The target is a thioredoxin from Sphingobacterium, a thiol reductase of the family that reduces disulfide bonds in other proteins.

Target sequence: MARIIKFEKNDCAPCAQVSAYLDQKGIQYETVNPFDEPDLAARFKIRTVPTVIVLENEEIQHRIIGFKPEELAAIAL

The starting binder is a nanobody (VHH) of 122 residues: QVQLVETGGGLVQPGGSLRLSCTASGFTLSSYPMYWVRQAPGKGLEWLSGISGGGGSTSYARSVKGRFTISRDNAKNTLYLQMNSLQPDDTAVYFCVKISGGYDSYEITFYWGQGTQVTVSS

Predicted complex (target, then binder):
Amino acid sequence: MARIIKFEKNDCAPCAQVSAYLDQKGIQYETVNPFDEPDLAARFKIRTVPTVIVLENEEIQHRIIGFKPEELAAIAL
Amino acid sequence: QVQLVETGGGLVQPGGSLRLSCTASGFTLSSYPMYWVRQAPGKGLEWLSGISGGGGSTSYARSVKGRFTISRDNAKNTLYLQMNSLQPDDTAVYFCVKISGGYDSYEITFYWGQGTQVTVSS
Repeated sequence: MARIIKFEKNDCAPCAQVSAYLDQKGIQYETVNPFDEPDLAARFKIRTVPTVIVLENEEIQHRIIGFKPEELAAIAL
Repeated sequence: QVQLVETGGGLVQPGGSLRLSCTASGFTLSSYPMYWVRQAPGKGLEWLSGISGGGGSTSYARSVKGRFTISRDNAKNTLYLQMNSLQPDDTAVYFCVKISGGYDSYEITFYWGQGTQVTVSS
């Protein structure tokens, strides 16, 4: 089962676009703010928000930087 | 130019105390969240504590909660870590860290100091 993490911050229009896309597709995900959980941001080497990380068996399957509908479509559950 | 300089490390006996300082230049420290991170010999990074921009909230790793206290002095542009009840497994290089980011920035960049050695030994 895939674990999906969206790194985001407050007042972030492209973060909202990613959320809207994922919600419309019925995809469940966790949200993480790098400033609240910097250890997670550092561990996943997050350089920008939004960034979506898709994990399978604790390994990164996708890293989607920014709002990219074509790449988000690859998140098939 | 962002610079962070840690001082205050040293050798201390178990049960002892140290206060680390991190002097910032090139930015106003109180405008950004700031963090303390340590690396023990042969181990990965451990994120110990954070303090919000504006100073309203603090956070601590379970391993140090109750023993360590993060604070800052805005007039001196300096971050502190008060460390009490030190044990040998607190031996590490301690770094202060700034994360960039603001209202108009989606970038997440980490700025690190050079670190200060803390050794807890009899």

Residues are numbered sequentially along each chain, not by an antibody scheme. The site on the target combines loop residues, including K9, C12, P34, F35 and I46 to V49, with helical ones such as P14, P38, D39 and A42. Every structure and binding outcome described here is computed, not measured.

In the starting model, the binder's CDR1 meets target F35 through P33 and Y35, and framework W47 rests on target P38, D39 and A42. CDR3 contributes I99, Y106, I108 and F110, with the backbones of Y106 and I108 hydrogen-bonded to those of target V49 and R47, respectively. Each variant is made from, and compared with, the best design so far, called the template.

The first variant combines P33G in CDR1 with S100T, I108F and F110L in CDR3. In the template, P33 lies against target F35, which S100 only grazes; I108 touches target P34, F35 and R47 to V49; and F110 covers target A41 and A42. The combination is predicted to be strongly deleterious. No reliable pose emerges, and the blame cannot be assigned to any one swap.

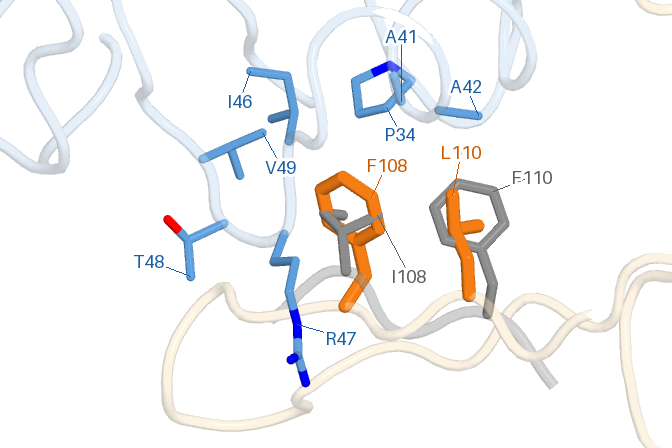
Binder swaps I108F and F110L, with old side chains in gray, new ones in orange and target residues, including P34, A42 and R47, in blue. The close-ups each come from a single predicted structure, whose polar contacts are dashed; a bond that most other predictions lack is treated as absent in the text.

The next variant carries P33H, G101L, Y106W and I108L. P33 and I108 have the contacts just described, G101 skims target F35, and Y106 lies against target K9, C12, P14 and V49. This variant comes out far ahead in the prediction and becomes the template. H33 stays on target F35, while L101 reaches target K9, F35 and V49. W106 keeps the tyrosine's contacts except target K9, L108 sits against target P34, F35, I46 and R47, and both retain their backbone hydrogen bonds. Added nonpolar packing plausibly outweighs the loss of I99's packing on target P38 and F110's on target A41 and A42, although no single swap can be credited.

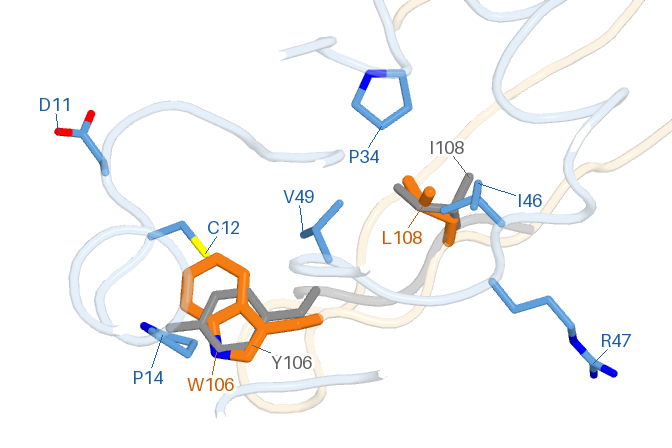
I108L and Y106W, with target residues including C12, P14, P34, I46 and V49.

S100Y, S105K, E107R and F110L together alter CDR3 residues at the fringe of the interface. S100 brushes target F35, S105 target T48, E107 target R47 and T48, and F110 target A41 and I46. The set is predicted to be severely damaging, and the binder cannot be placed with confidence. New positive charges near target R47 may contribute, but their effect is not isolated.

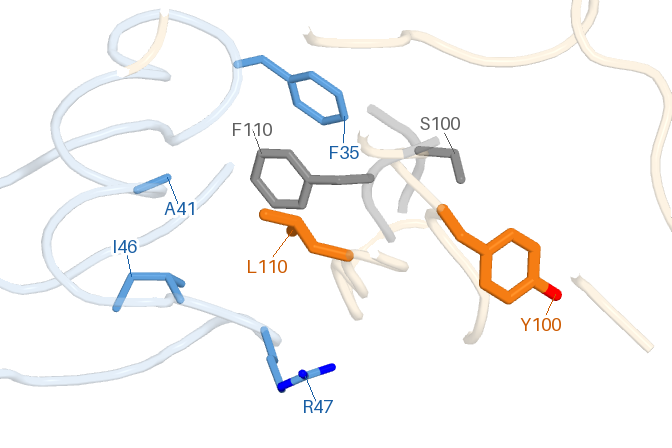
F110L and S100Y, with target F35, A41, I46 and R47.

G55R replaces a CDR2 glycine that has no stable contact with the target. The swap is predicted to be neutral, and the template keeps glycine. The arginine finds no steady partner either, which probably explains why it matters so little.

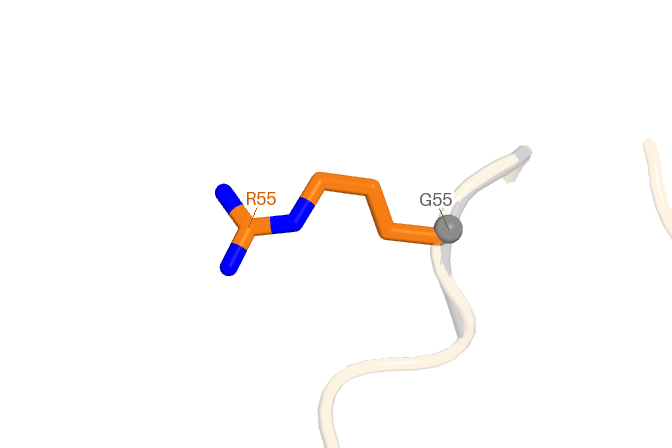
G55R, with no target residue close enough to draw.

Another variant brings together L101D, W106V, E107R and F110N. L101 touches target K9, F35 and V49, and W106 touches target C12, P14 and V49, whereas E107 and F110 make only glancing contact. The variant falls far behind in the prediction, with no dependable pose. Stripping so much nonpolar surface from CDR3 is a likely cause, though the swaps cannot be separated here.

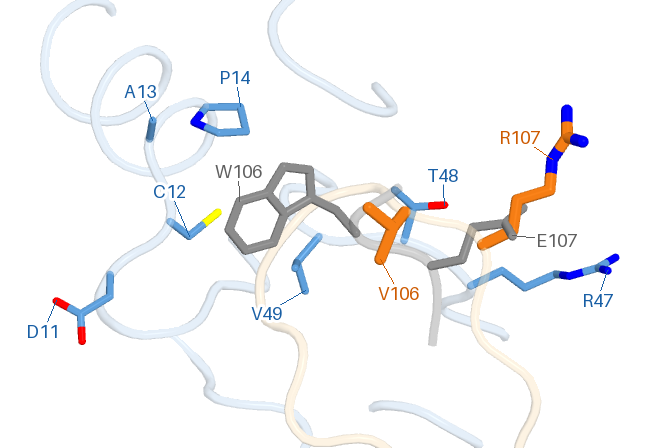
W106V and E107R laid onto the earlier design's pose, with target residues including C12, P14, R47 and V49.

L101I exchanges the leucine lying against target K9, F35 and V49 for its isomer. This is predicted to be beneficial, and I101 enters the template. It retains target K9 and F35 but no longer packs against V49, so added contacts do not explain the gain. Isoleucine branches closer to the backbone and may fit better or restrain the loop.

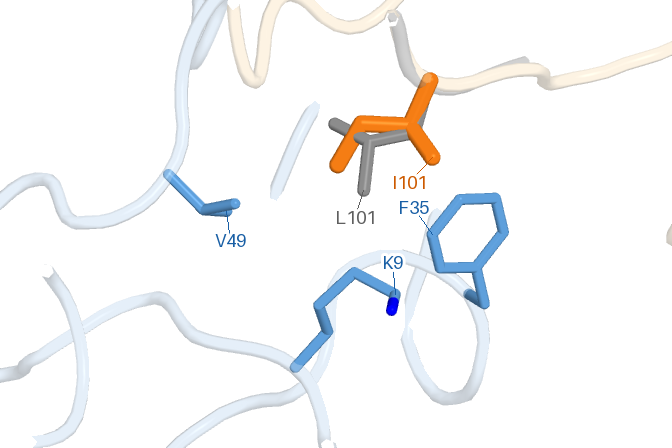
L101I, with target K9, F35 and V49.

S105F puts an aromatic ring in place of the CDR3 serine that grazes target T48. The swap is predicted to be deleterious and is not kept. F105 makes no more contact than serine did, although neighbouring W106 now reaches target K9. The contacts leave the loss unexplained; perhaps a small polar residue better suits the loop here.

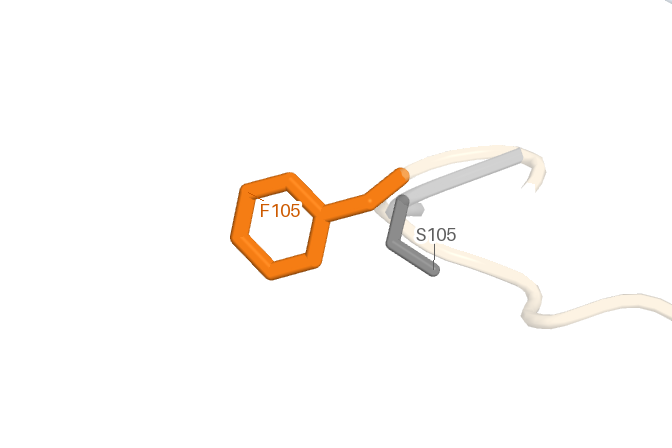
S105F, with no target residue near enough to be shown.

Y35R changes the CDR1 tyrosine that hydrogen-bonds to the backbone of target F35 and rests against target F35 and P38. The prediction puts this variant far behind, without a credible pose. Arginine can also donate hydrogen bonds, but its flexible, charged chain presumably cannot reproduce the fit of the tyrosine ring.

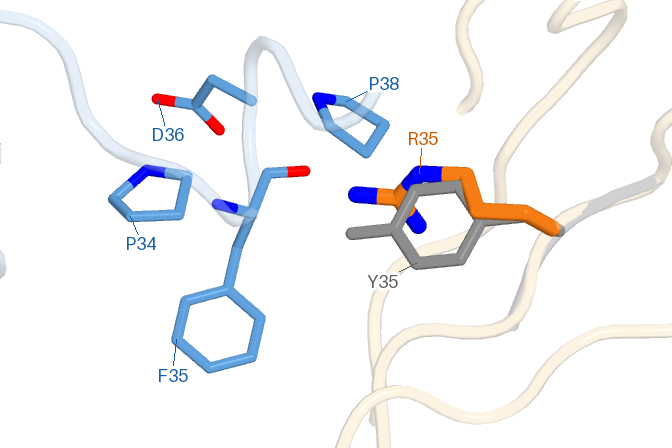
Y35R laid onto the earlier design's pose, with target P34, F35, D36 and P38.

G102D introduces an acidic side chain at a CDR3 glycine with no persistent target contact. It is predicted to be advantageous and is carried forward. D102 has no persistent contact either, so the reason is uncertain. It might limit the loop's flexibility or offer a longer-range attraction to positive groups on the target.

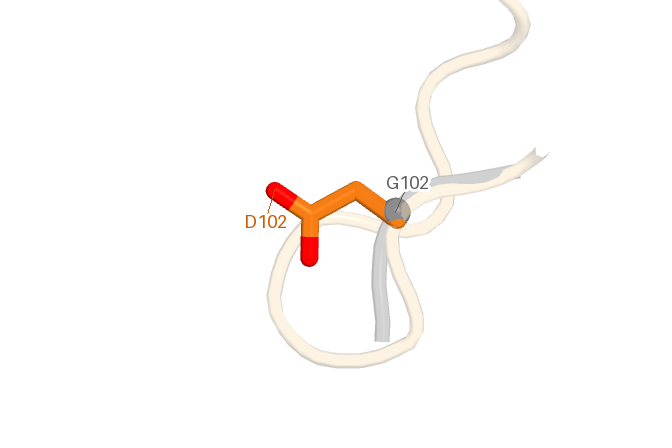
G102D, with no target residue within drawing range.

L108P replaces the leucine that nestles against target P34, F35, I46 and R47 and forms a backbone hydrogen bond with R47. The swap is predicted to be highly damaging. The binder adopts a different pose, in which P108 touches target A73. Proline lacks a backbone NH and restricts the chain's geometry, so it probably disrupts the backbone pairing as well as the packing.

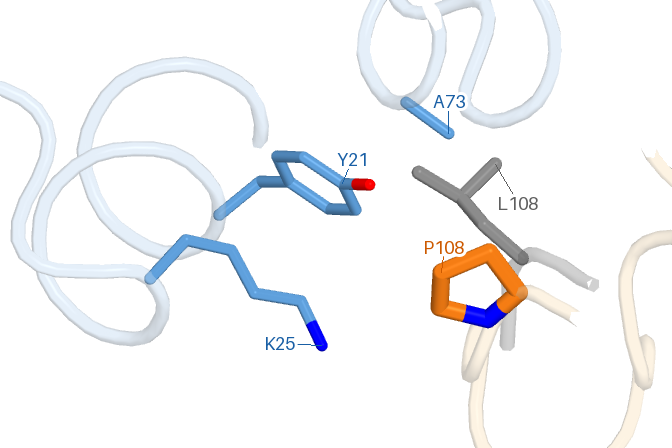
L108P, with the old binder laid onto the new pose beside target Y21, K25 and A73.

Y35R is next combined with W106E, E107Q and F110M. In the template, Y35 engages target F35 and P38, and W106 covers target C12, P14 and V49; E107 skims target R47 and T48, and F110 skims target I46. The result is predicted to be strongly deleterious, and no trustworthy pose is found. Y35R had that effect alone, so little can be learned about the other swaps.

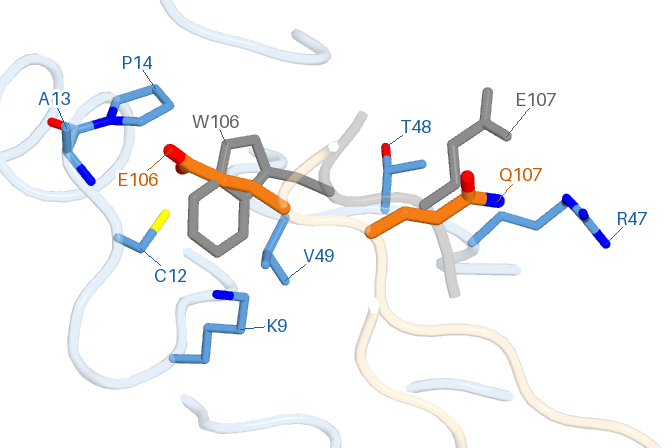
W106E and E107Q, with target residues including C12, P14, R47 and V49.

I101E places a carboxylate where isoleucine contacts target K9 and F35. The variant comes out far behind in the prediction. E101 still lies against target K9 and forms a salt bridge with it, but both this position and binder Y35 lose their packing on target F35. A surface ion pair apparently does not repay the loss of nonpolar contact around that ring.

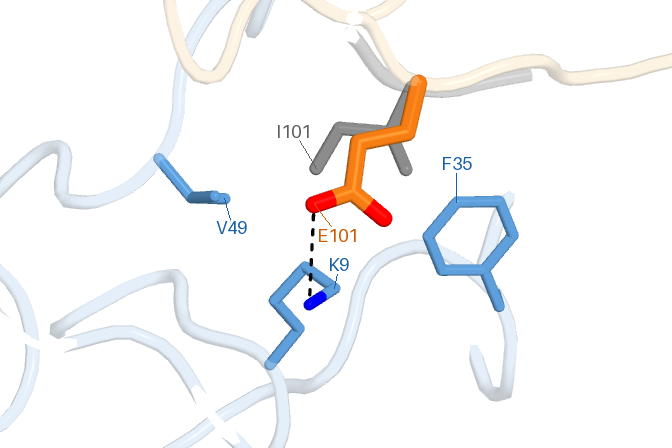
I101E, with target K9, F35 and V49.

Y103R alters a CDR3 tyrosine in marginal contact with target K9. The swap is predicted to be tolerated but brings no clear gain, so the template is unchanged. R103 has no lasting target contact, suggesting that the tyrosine's light touch contributes little.

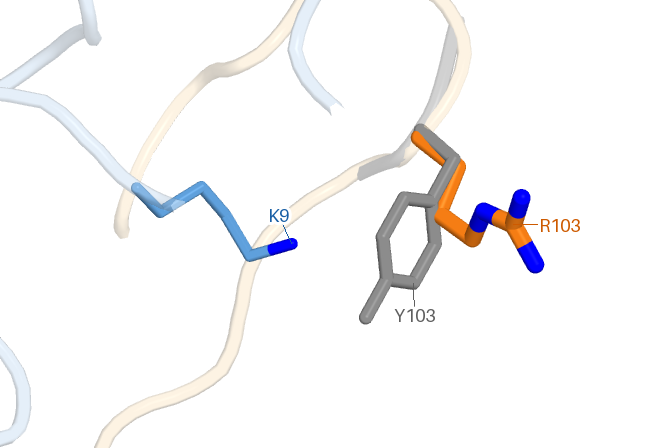
Y103R, with target K9.

H33G removes the CDR1 side chain that leans on target F35. This is predicted to be severely deleterious, leaving no well-defined pose. Proline and histidine both offer a ring to target F35, whereas glycine probably leaves a gap and may also loosen the loop.

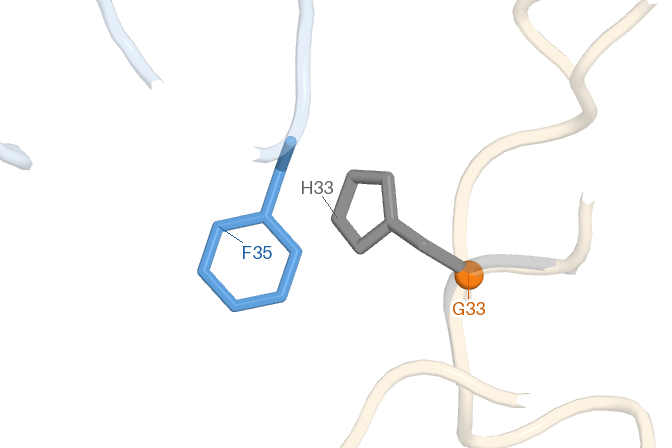
H33G laid onto the earlier design's pose, with target F35.

W106L substitutes an aliphatic side chain for the tryptophan spanning target C12, P14 and V49. It comes out behind in the prediction. L106 preserves the backbone hydrogen bond and the packing on target P14 and V49, but loses C12. Elsewhere, binder E107 settles against target T48, and Y35 stops packing on target F35. Leucine seems too small to cover the whole patch.

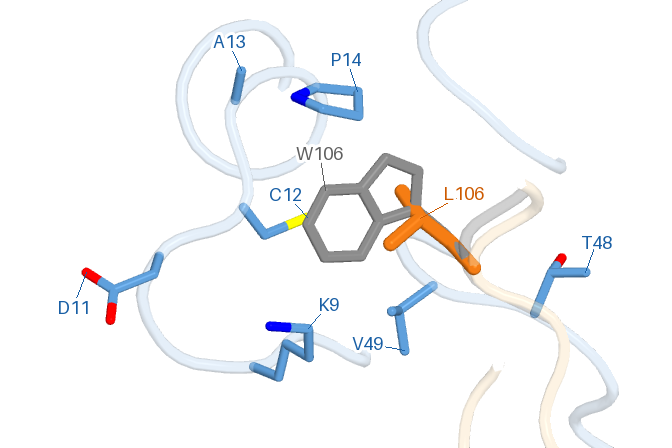
W106L, with target residues including C12, P14, T48 and V49.

Y35W offers a different aromatic residue where tyrosine touches target F35 and P38 and hydrogen-bonds to the F35 backbone. The swap is predicted to be very damaging, and the complex has no reliable arrangement. Aromatic character alone appears insufficient: the indole is bulkier and lacks tyrosine's hydroxyl.

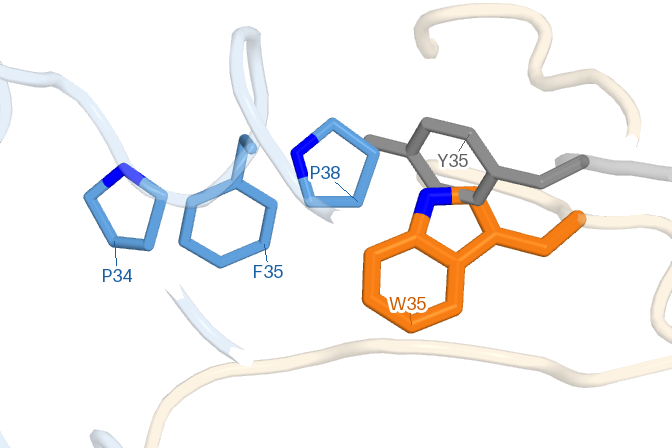
Y35W, with target P34, F35 and P38.

L108Y brings a phenol ring to the position where leucine meets target P34, F35, I46 and R47. In the prediction the variant lands far behind, with no convincing pose. Since both isoleucine and leucine are accommodated, the space probably suits a medium aliphatic group better than a long, rigid ring. The earlier combination containing I108F is consistent with this reading.

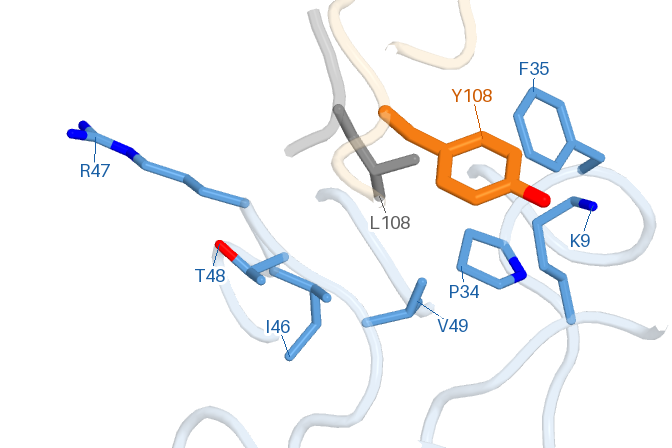
L108Y laid onto the earlier design's pose, with target residues including P34, F35, I46 and R47.

W106V, now made alone, puts a branched side chain in place of the tryptophan on target C12, P14 and V49. It is predicted to be strongly deleterious. V106 keeps only its packing and backbone hydrogen bond with target V49, and binder Y35 again loses its packing on target F35. From tryptophan to leucine to valine, coverage and outcome decline together, which suggests that the backbone bond needs the support of a broad side chain.

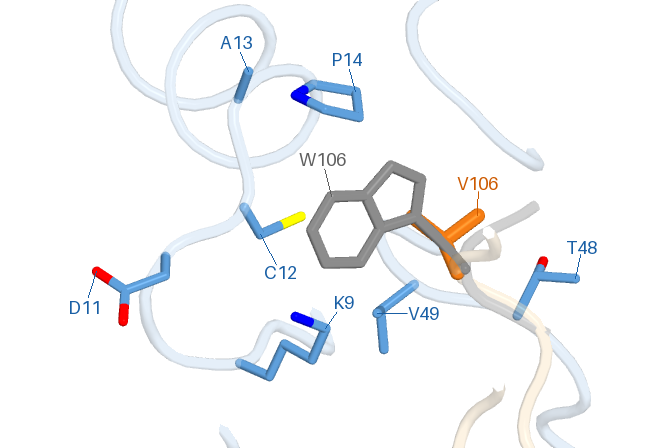
W106V, with target residues including C12, P14 and V49.

The best design overall is the template carrying P33H, G101I, G102D, Y106W and I108L. It comes out far ahead of the starting nanobody in the prediction, and its interface is modelled with confidence.

Final sequence: QVQLVETGGGLVQPGGSLRLSCTASGFTLSSYHMYWVRQAPGKGLEWLSGISGGGGSTSYARSVKGRFTISRDNAKNTLYLQMNSLQPDDTAVYFCVKISIDYDSWELTFYWGQGTQVTVSS

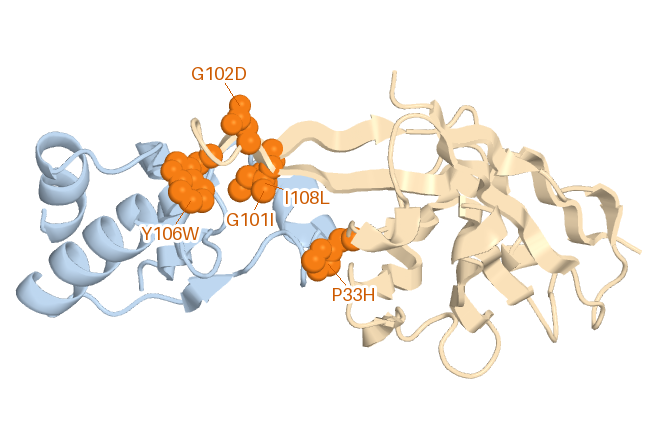
The whole final complex, with the target in pale blue, the binder in pale orange and side chains that differ from the start as orange spheres.

Against this target, the predictions favor a binder that surrounds target F35 with close-fitting side chains, here H33, Y35, I99, I101 and L108. Binder position 33 is served by a ring such as histidine, and position 35 by tyrosine, with its hydrogen bond to the target backbone. Position 101 prefers a branched hydrophobe, isoleucine over leucine. CDR3 should also pair with the backbone of target R47 and V49, presenting a medium aliphatic residue at 108 and a broad aromatic at 106 to cover target C12, P14 and V49. Framework W47, never varied, completes the surface against target P38, D39 and A42. Aspartate is favored over glycine at binder position 102 despite making no steady contact.

The predictions disfavor glycine at binder position 33, arginine or tryptophan at 35, phenylalanine at 105, smaller aliphatic residues at 106, and proline or tyrosine at 108. They also disfavor trading nonpolar packing at 101 for a salt bridge. Positions 55 and 103, which contribute little or no contact, accept arginine without a predicted benefit.